# Substitutions in a nanobody designed against a Flavihumibacter dehydratase

The target was 3-hydroxyacyl-ACP dehydratase, an enzyme of fatty acid synthesis, from an unclassified Flavihumibacter. The site lay mainly on its strands and partly on loops.

Target sequence: MTLLINEQLETILPQRTPFVMIDALVADDPVQTETAFTILPENILIRDGKATPALLIENIAQTAAAGAGYKALQGNGPVLVGFIGAIKNLEIHALPEAGTRLKTITRQVNTVFNVSIVEGYVYQNDQLLASCEMKIFLQEPQS

Starting nanobody (VHH) sequence: QVQLQESGGGLVQPGGSLRLSCAASGTIKQAYESGWYRQAPGKERELVASIGYADNKTYAESVEGRFTISRDNVKNTLYLQMNSLKPEDTAMYYCRDVFIWSWGQGTQVTVSS

Modelled complex:
């Protein structure tokens, strides 16, 4: 069952329209997170009717951030802000058209201090569209 | 419903070898990323090795050079070849595909003299 949808995502993510690149948090556990996203024709990261690589990258980053935000919410922890620090081994196999519903999985590789290392995978109908390793800097609340 | 079952664990002396297997009991698509995890007593479950759609493989630093992940797409089976085993490799081993949200029973690997 889907955990959070649409505006409910505002409880765990700082992004707002038009910068949101996920529309549902589908599942989350300690080692991975799944989201979904329908690419609307008016999306700001579309070019010539197709998603740009930036849309897919942002979709992965927001999936990892949603997993972290949801875990923080469940544990009554502080809300974290994530920044993309690095992207490695980026592979783009296809750029989907507007109207496509993406399924995205991030898998936790490691956490060192305030840096989360994840692997991200974007699918359309079980076909892999893109993958990468991403370093995400998590900013804790200032005391 | 896809279920994964781990097998091939056992008791082995240091320096020995084991081959773990992970069989799917349902329909599974090879487009997914798969991995082996382990959990030693009192520790958190950790990713040991992963294999991607294009057979891209990654390994934890502690096992690189000693373990090899592979899969047989015809048999729909994931493998972990474990060589030069050390006592610190003692753990319950689990396989998981990224779209499967539950853990199997695991297979115990015990390395002791």
């Amino acid at each position: 069952m889907t955990l959070l949808i649409n505006e409910q995502l505002e409880t765990i993510l700082p992004q707002r329209t038009p910068f949101v690149m996920i529309d549902a948090l589908v599942a989350d556990d300690p080692v991975q997170t799944e989201t979904a996203f329908t690419i609307l024709p008016e999306n700001i990261l579309i070019r010539d009717g197709k998603a740009t690589p930036a849309l897919l990258i942002e979709n992965i980053a927001q999936t990892a951030a949603a997993g972290a935000g949801y875990k923080a919410l469940q544990g009554n922890g502080p809300v974290l802000v994530g920044f993309i620090g690095a992207i490695k081994n980026l592979e783009i196999h296809a750029l989907p058209e507007a109207g496509t519903r993406l399924k995205t999985i991030t898998r936790q590789v490691n956490t060192v201090f305030n840096v989360s290392i994840v692997e991200g995978y974007v699918y359309q109908n079980d076909q892999l569209l893109a993958s990468c390793e991403m370093k995400i800097f998590l900013q804790e609340p200032q005391s | 419903q896809v279920q994964l079952q781990e097998s091939g664990g056992g008791l082995v002396q240091p320096g020995g070898s084991l081959r773990l297997s992970c069989a799917a009991s349902g329909t599974i698509k090879q487009a997914y990323e798969s991995g082996w995890y382990r959990q030693a007593p009192g520790k958190e479950r950790e990713l040991v090795a992963s294999i991607g759609y294009a057979d891209n493989k990654t390994y934890a630093e502690s096992v690189e050079g000693r373990f090899t992940i592979s899969r047989d797409n015809v048999k729909n089976t994931l493998y972990l070849q474990m060589n030069s085993l050390k006592p610190e490799d003692t753990a319950m081993y689990y396989c998981r595909d990224v779209f499967i949200w539950s853990w199997g029973q695991g297979t115990q690997v015990t390395v002791s003299s």

Residues were numbered sequentially along each chain, not by an antibody scheme. All structures and outcomes were computational predictions, not measurements.

In the starting model, binder CDR1 met target Tyr121, Tyr123 and Asp126, while CDR2 reached Glu91 and Leu128. CDR3 lay against much of the target segment from Ala27 to Glu34, as well as Lys103, Ile105, Arg107 and Tyr123. Each variant was made from and compared with the incumbent, the best design up to that point.

## 1. K29N and E33T

The CDR1 variant K29N/E33T ranked lower than the starting design, which remained the incumbent. Binder Lys29 had formed a salt bridge with target Asp126, and binder Glu33 had rested against Tyr121. The shorter replacements may have lacked the reach for these contacts, but the variant could not be placed reliably.

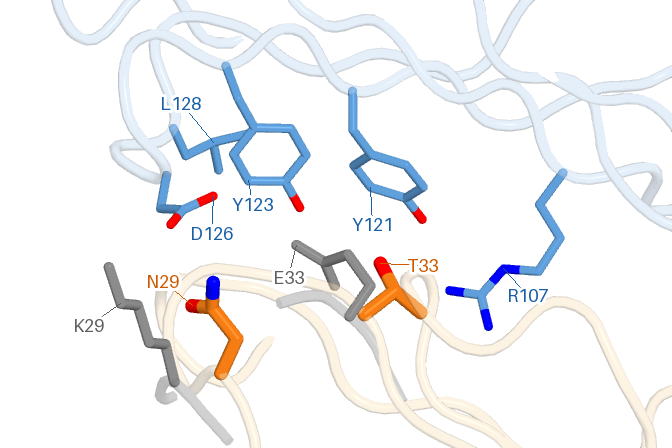
K29N and E33T are overlaid on the earlier pose near target Tyr121, Tyr123 and Asp126, with old side chains gray, new ones orange and target residues blue. Only one of the repeated predictions is pictured each time, with dashes for its possible hydrogen bonds; the text counts only contacts that most of the models share.

## 2. S50L and I100V

With S50L in CDR2 and I100V in CDR3, computed binding went up sharply, and both substitutions were carried forward. Binder Ser50 had only grazed target Arg107 and Glu119, whereas Leu50 packed against Arg107, probably because leucine suits the aliphatic stem of arginine. Binder Val100 made a backbone hydrogen bond to target Gln32, which Ile100 had scarcely contacted.

Elsewhere, the backbones of binder Ser34 and Ile51 gained hydrogen bonds to target Arg107, and binder Glu33 gained one to Tyr123. The Lys29 salt bridge disappeared, suggesting that it was dispensable. Neither substitution was tested alone.

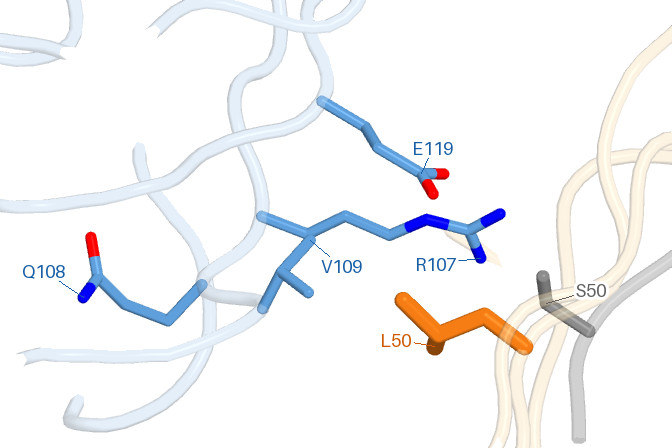
S50L is shown with target Arg107, Val109 and Glu119.

## 3. E33G and F99R

Combining E33G with F99R in CDR3 was computed to be strongly unfavorable. Binder Glu33 had contacted target Tyr121 and Tyr123, while binder Phe99 lay among Lys103, Ile105, Tyr123 and Asp126. No dependable pose emerged. Glycine removed a hydrogen-bonding side chain and arginine may have brought positive charge near Lys103, so either could have contributed.

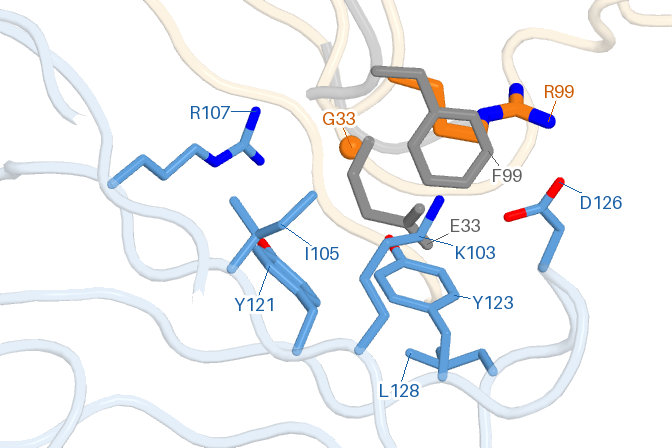
E33G and F99R are overlaid on the earlier pose beside target Lys103, Ile105, Tyr121 and Tyr123.

## 4. L50E and F99L

The L50E/F99L variant ranked far worse, and its position on the target was uncertain. Glutamate could in principle pair with target Arg107, but it replaced the nonpolar side chain that had packed there. At binder position 99, leucine preserved hydrophobicity without the ring that had met target Ile105 and Tyr123.

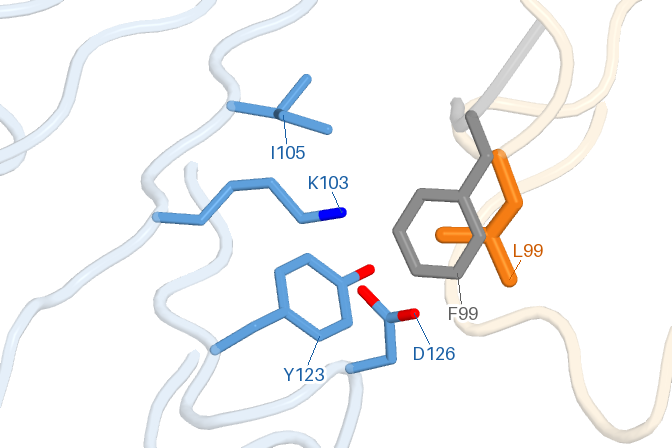
F99L is overlaid on the earlier pose among target Lys103, Ile105, Tyr123 and Asp126.

## 5. V98K and V100P

Computed binding fell steeply with the CDR3 substitutions V98K and V100P. Both binder valines had made backbone hydrogen bonds to target Gln32, and Val98 had nestled against Ile105, Arg107 and Tyr123. The model gave no reliable arrangement. Lysine may have been repelled by Arg107, while proline, which lacks an amide hydrogen, may have disturbed the backbone bonding.

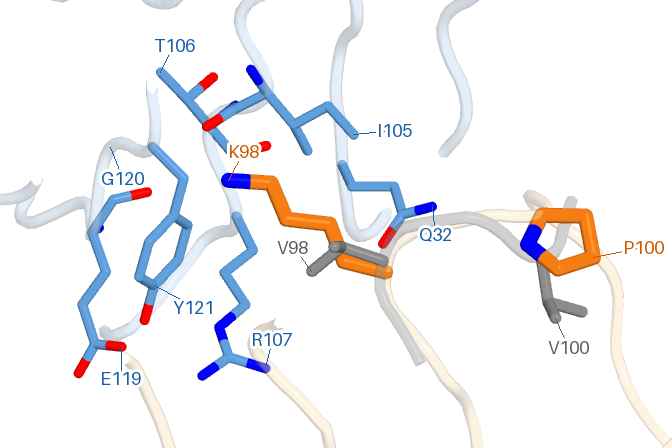
V98K and V100P are overlaid on the earlier pose near target Gln32, Ile105 and Arg107.

## 6. Y53F and D97E

Y53F in CDR2 together with D97E in CDR3 ranked far lower. Binder Tyr53 had packed against target His93 and Leu128, and Phe53 kept only Leu128. Binder residue 97 merely brushed target Gln32 both before and after.

Nearby, binder Val98 lost its backbone bond to Gln32, and Phe99 exchanged contact with target Asp126 for Glu34. The longer Glu97 may have displaced CDR3, although the pair did not isolate that effect.

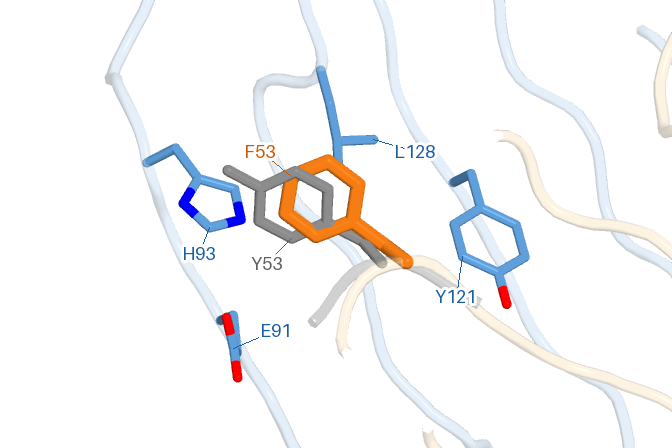
Y53F is shown with target Glu91, His93 and Leu128.

## 7. L50D and D97H

L50D with D97H was computed to be highly unfavorable and yielded no trustworthy pose. Short, charged aspartate was probably a poor replacement for binder Leu50 against target Arg107. Binder Asp97 had hardly touched the target, so its contacts did not explain any effect of histidine.

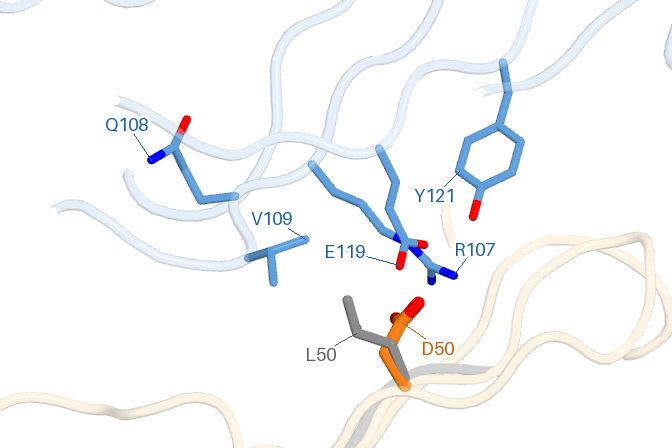
L50D is overlaid on the earlier pose beside target Arg107, Val109 and Glu119.

## 8. V98H and W101N

The CDR3 pair V98H and W101N ranked far below the incumbent. Binder Trp101 had spread across target Ala27, Asp28, Asp29, Gln32, Thr33 and Glu34, hydrogen-bonding to the last. Asparagine was unlikely to cover that surface, and histidine may have fitted poorly where Val98 met target Ile105. The new contacts could not be determined.

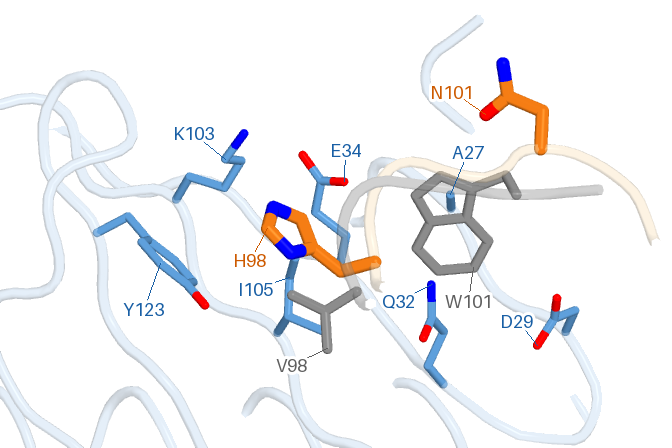
V98H and W101N are overlaid on the earlier pose near target Asp29, Gln32, Glu34 and Ile105.

## 9. E33M and L50R

With E33M and L50R, computed binding went down markedly, and the complex was poorly defined. Methionine could not readily reproduce the hydrogen bond from binder Glu33 to target Tyr123. Arginine at binder position 50 would have faced target Arg107, plausibly replacing packing with repulsion.

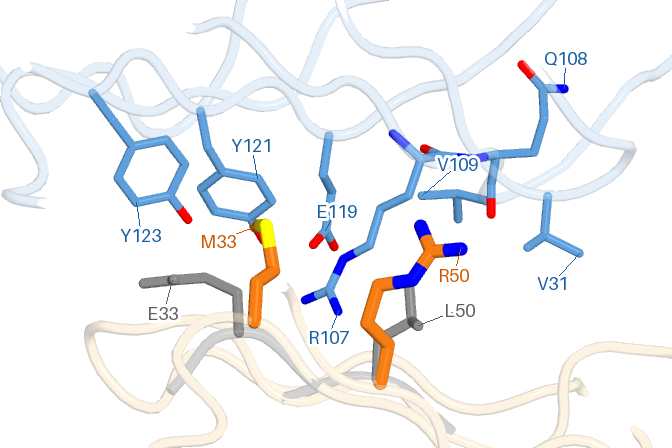
E33M and L50R are overlaid on the earlier pose beside target Arg107, Tyr121 and Tyr123.

## 10. F99R and W101G

The variant carrying F99R and W101G ranked much worse and had no settled pose. It removed the binder rings that had covered target Ile105 and Tyr123 on one side and the patch around Gln32 on the other. Lost packing and a more flexible CDR3 were plausible causes.

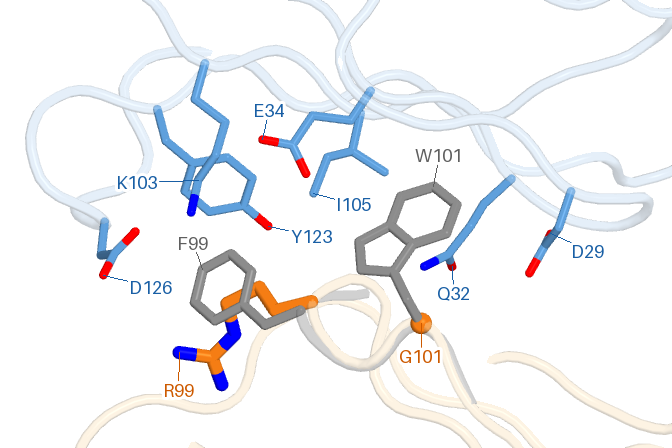
F99R and W101G are overlaid on the earlier pose near target Gln32, Glu34, Ile105 and Tyr123.

## 11. E33I and V100Y

A large drop in computed binding followed E33I and V100Y. Isoleucine lacked the carboxylate of binder Glu33, which had bonded to target Tyr123. Bulky tyrosine may have shifted the backbone through which binder Val100 engaged target Gln32. The modelled placement was too uncertain to check either idea.

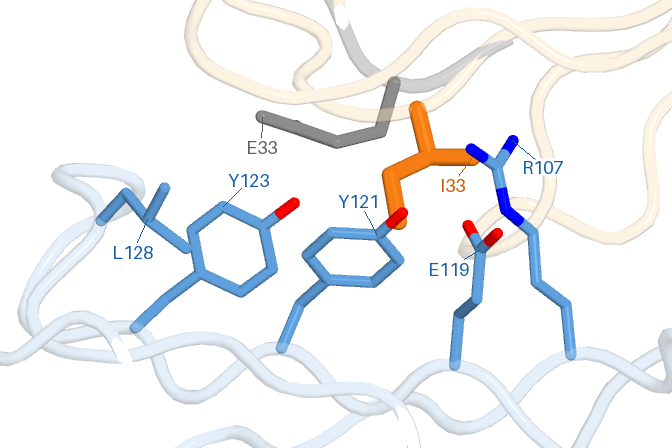
E33I is overlaid on the earlier pose beside target Arg107, Tyr121 and Tyr123.

## 12. Y53R and F99H

Y53R with F99H ranked about level with the incumbent and was not adopted. Binder Arg53 retained contact with target Leu128 but not His93. Binder His99 only skimmed target Lys103 and Tyr123, where Phe99 had packed. The thinner contacts did not explain the unchanged rank: either Phe99 packing was not essential, or the substitutions offset each other.

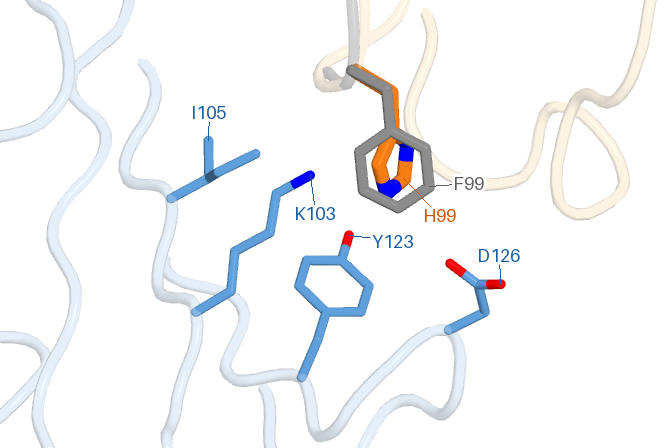
F99H is shown with target Lys103, Ile105, Tyr123 and Asp126.

## 13. V98L and F99K

The V98L/F99K variant ranked lower. Binder Leu98 still packed against target Ile105 and Arg107, but it traded Tyr123 for Tyr121 and lost the backbone bond to Gln32. Unlike Phe99, Lys99 found no consistent partner.

Binder Leu50 gained contact with target Val109, while hydrogen bonds from binder Thr58 to target Glu119 and from binder Trp101 to target Glu34 were lost. Together, the losses apparently outweighed the new packing.

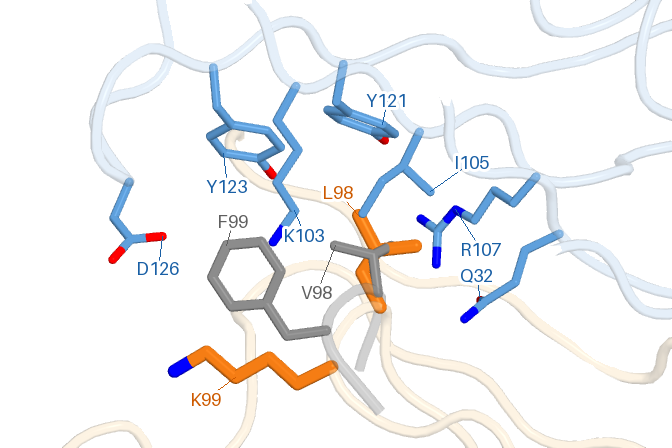
V98L and F99K are shown with target Gln32, Ile105, Arg107, Tyr121 and Tyr123.

## 14. V98P and F99Y

V98P and F99Y were together computed to be very unfavorable, with no reliable binding geometry. Proline may have distorted the backbone that linked binder Val98 to target Gln32. Tyrosine kept the ring of binder Phe99 but added a hydroxyl near target Lys103 and Asp126, with unknown effect.

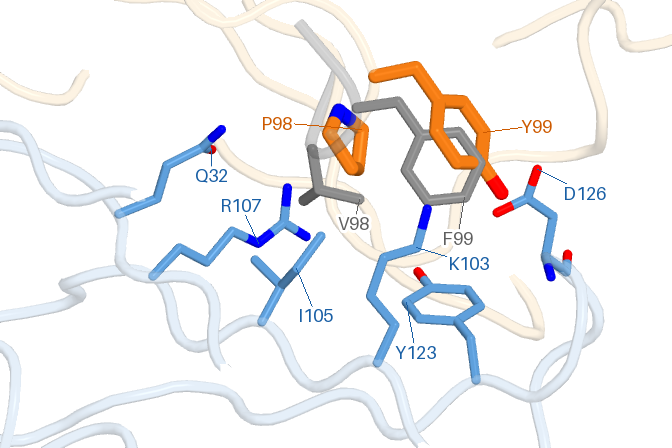
V98P and F99Y are overlaid on the earlier pose near target Gln32, Lys103, Tyr123 and Asp126.

## 15. E33A and W101G

E33A with W101G ranked far lower and could not be positioned with confidence. Both substitutions truncated binder side chains, one from beside target Tyr121 and Tyr123 and the other from the patch around Gln32 and Glu34. The pair probably gave up packing and hydrogen bonding in both regions.

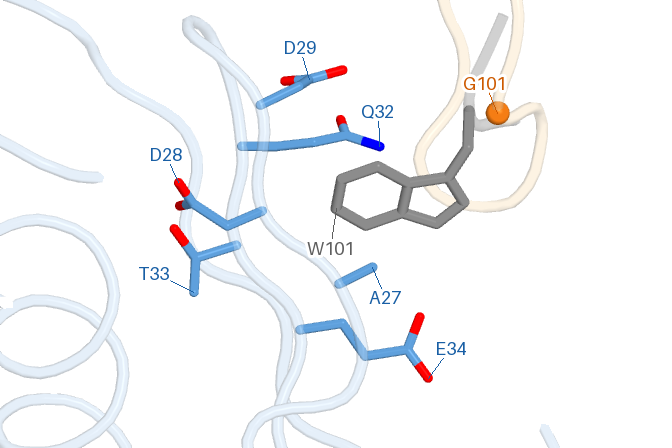
W101G is overlaid on the earlier pose beside target Ala27, Asp29, Gln32 and Glu34.

## 16. Y53Q and A54N

The CDR2 variant Y53Q/A54N ranked higher and became the incumbent. Binder Gln53 kept the packing against target Leu128 but gave up His93. Binder Asn54 formed a hydrogen bond to target Glu91, which Ala54 had only grazed. An amide donor suits a carboxylate, so this bond may have helped, though its share could not be separated from that of Y53Q.

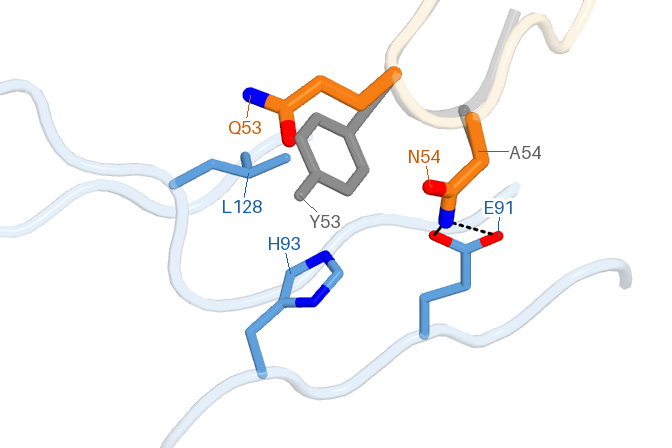
Y53Q and A54N are shown with target Glu91, His93 and Leu128.

## 17. E33I and W101H

Computed binding went down sharply with E33I and W101H, and the pose was unresolved. Isoleucine could not supply the side-chain hydrogen bond from binder Glu33 to target Tyr123. Histidine, although aromatic, was probably too small to match the spread of binder Trp101 between target Ala27 and Glu34.

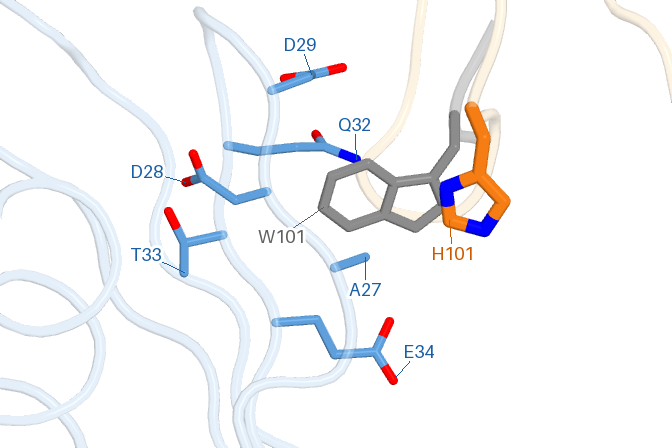
W101H is overlaid on the earlier pose beside target Ala27, Asp29, Gln32 and Glu34.

## Final design and target preferences

The best design was variant 16, which carried S50L, Y53Q, A54N and I100V. It ranked far higher than the start, and its interface was predicted with confidence.

Final sequence: QVQLQESGGGLVQPGGSLRLSCAASGTIKQAYESGWYRQAPGKERELVALIGQNDNKTYAESVEGRFTISRDNVKNTLYLQMNSLKPEDTAMYYCRDVFVWSWGQGTQVTVSS

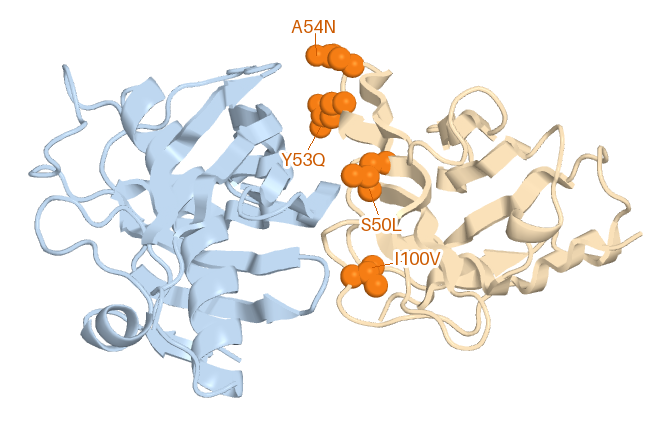
The final complex is shown with the target pale blue, the binder pale orange and the side chains that differ from the start as orange spheres.

In binder CDR3, the predictions favored compact valines at 98 and 100, with backbone bonds to target Gln32, and a broad tryptophan at 101. Phenylalanine at 99 covered target Ile105 and Tyr123, although histidine was tolerated alongside Y53R.

In the other loops, they favored glutamate at 33 beside target Tyr123, nonpolar leucine at 50 against Arg107, and a hydrogen-bond donor at 54 facing Glu91. Position 53 reached target Leu128 without needing a ring. Unvaried binder residues also carried the interface: Arg96 paired with target Asp29, Asn56 and Thr58 bonded to Glu91 and Glu119, framework Tyr37 and Trp103 met Val31, and Leu47 met Val109.

The predictions disfavored variants that replaced binder Glu33, Asp97, Val98 or Trp101, put a charge at 50, or placed proline or tyrosine at 100. Because all substitutions came in pairs, these single-position preferences remained inferences.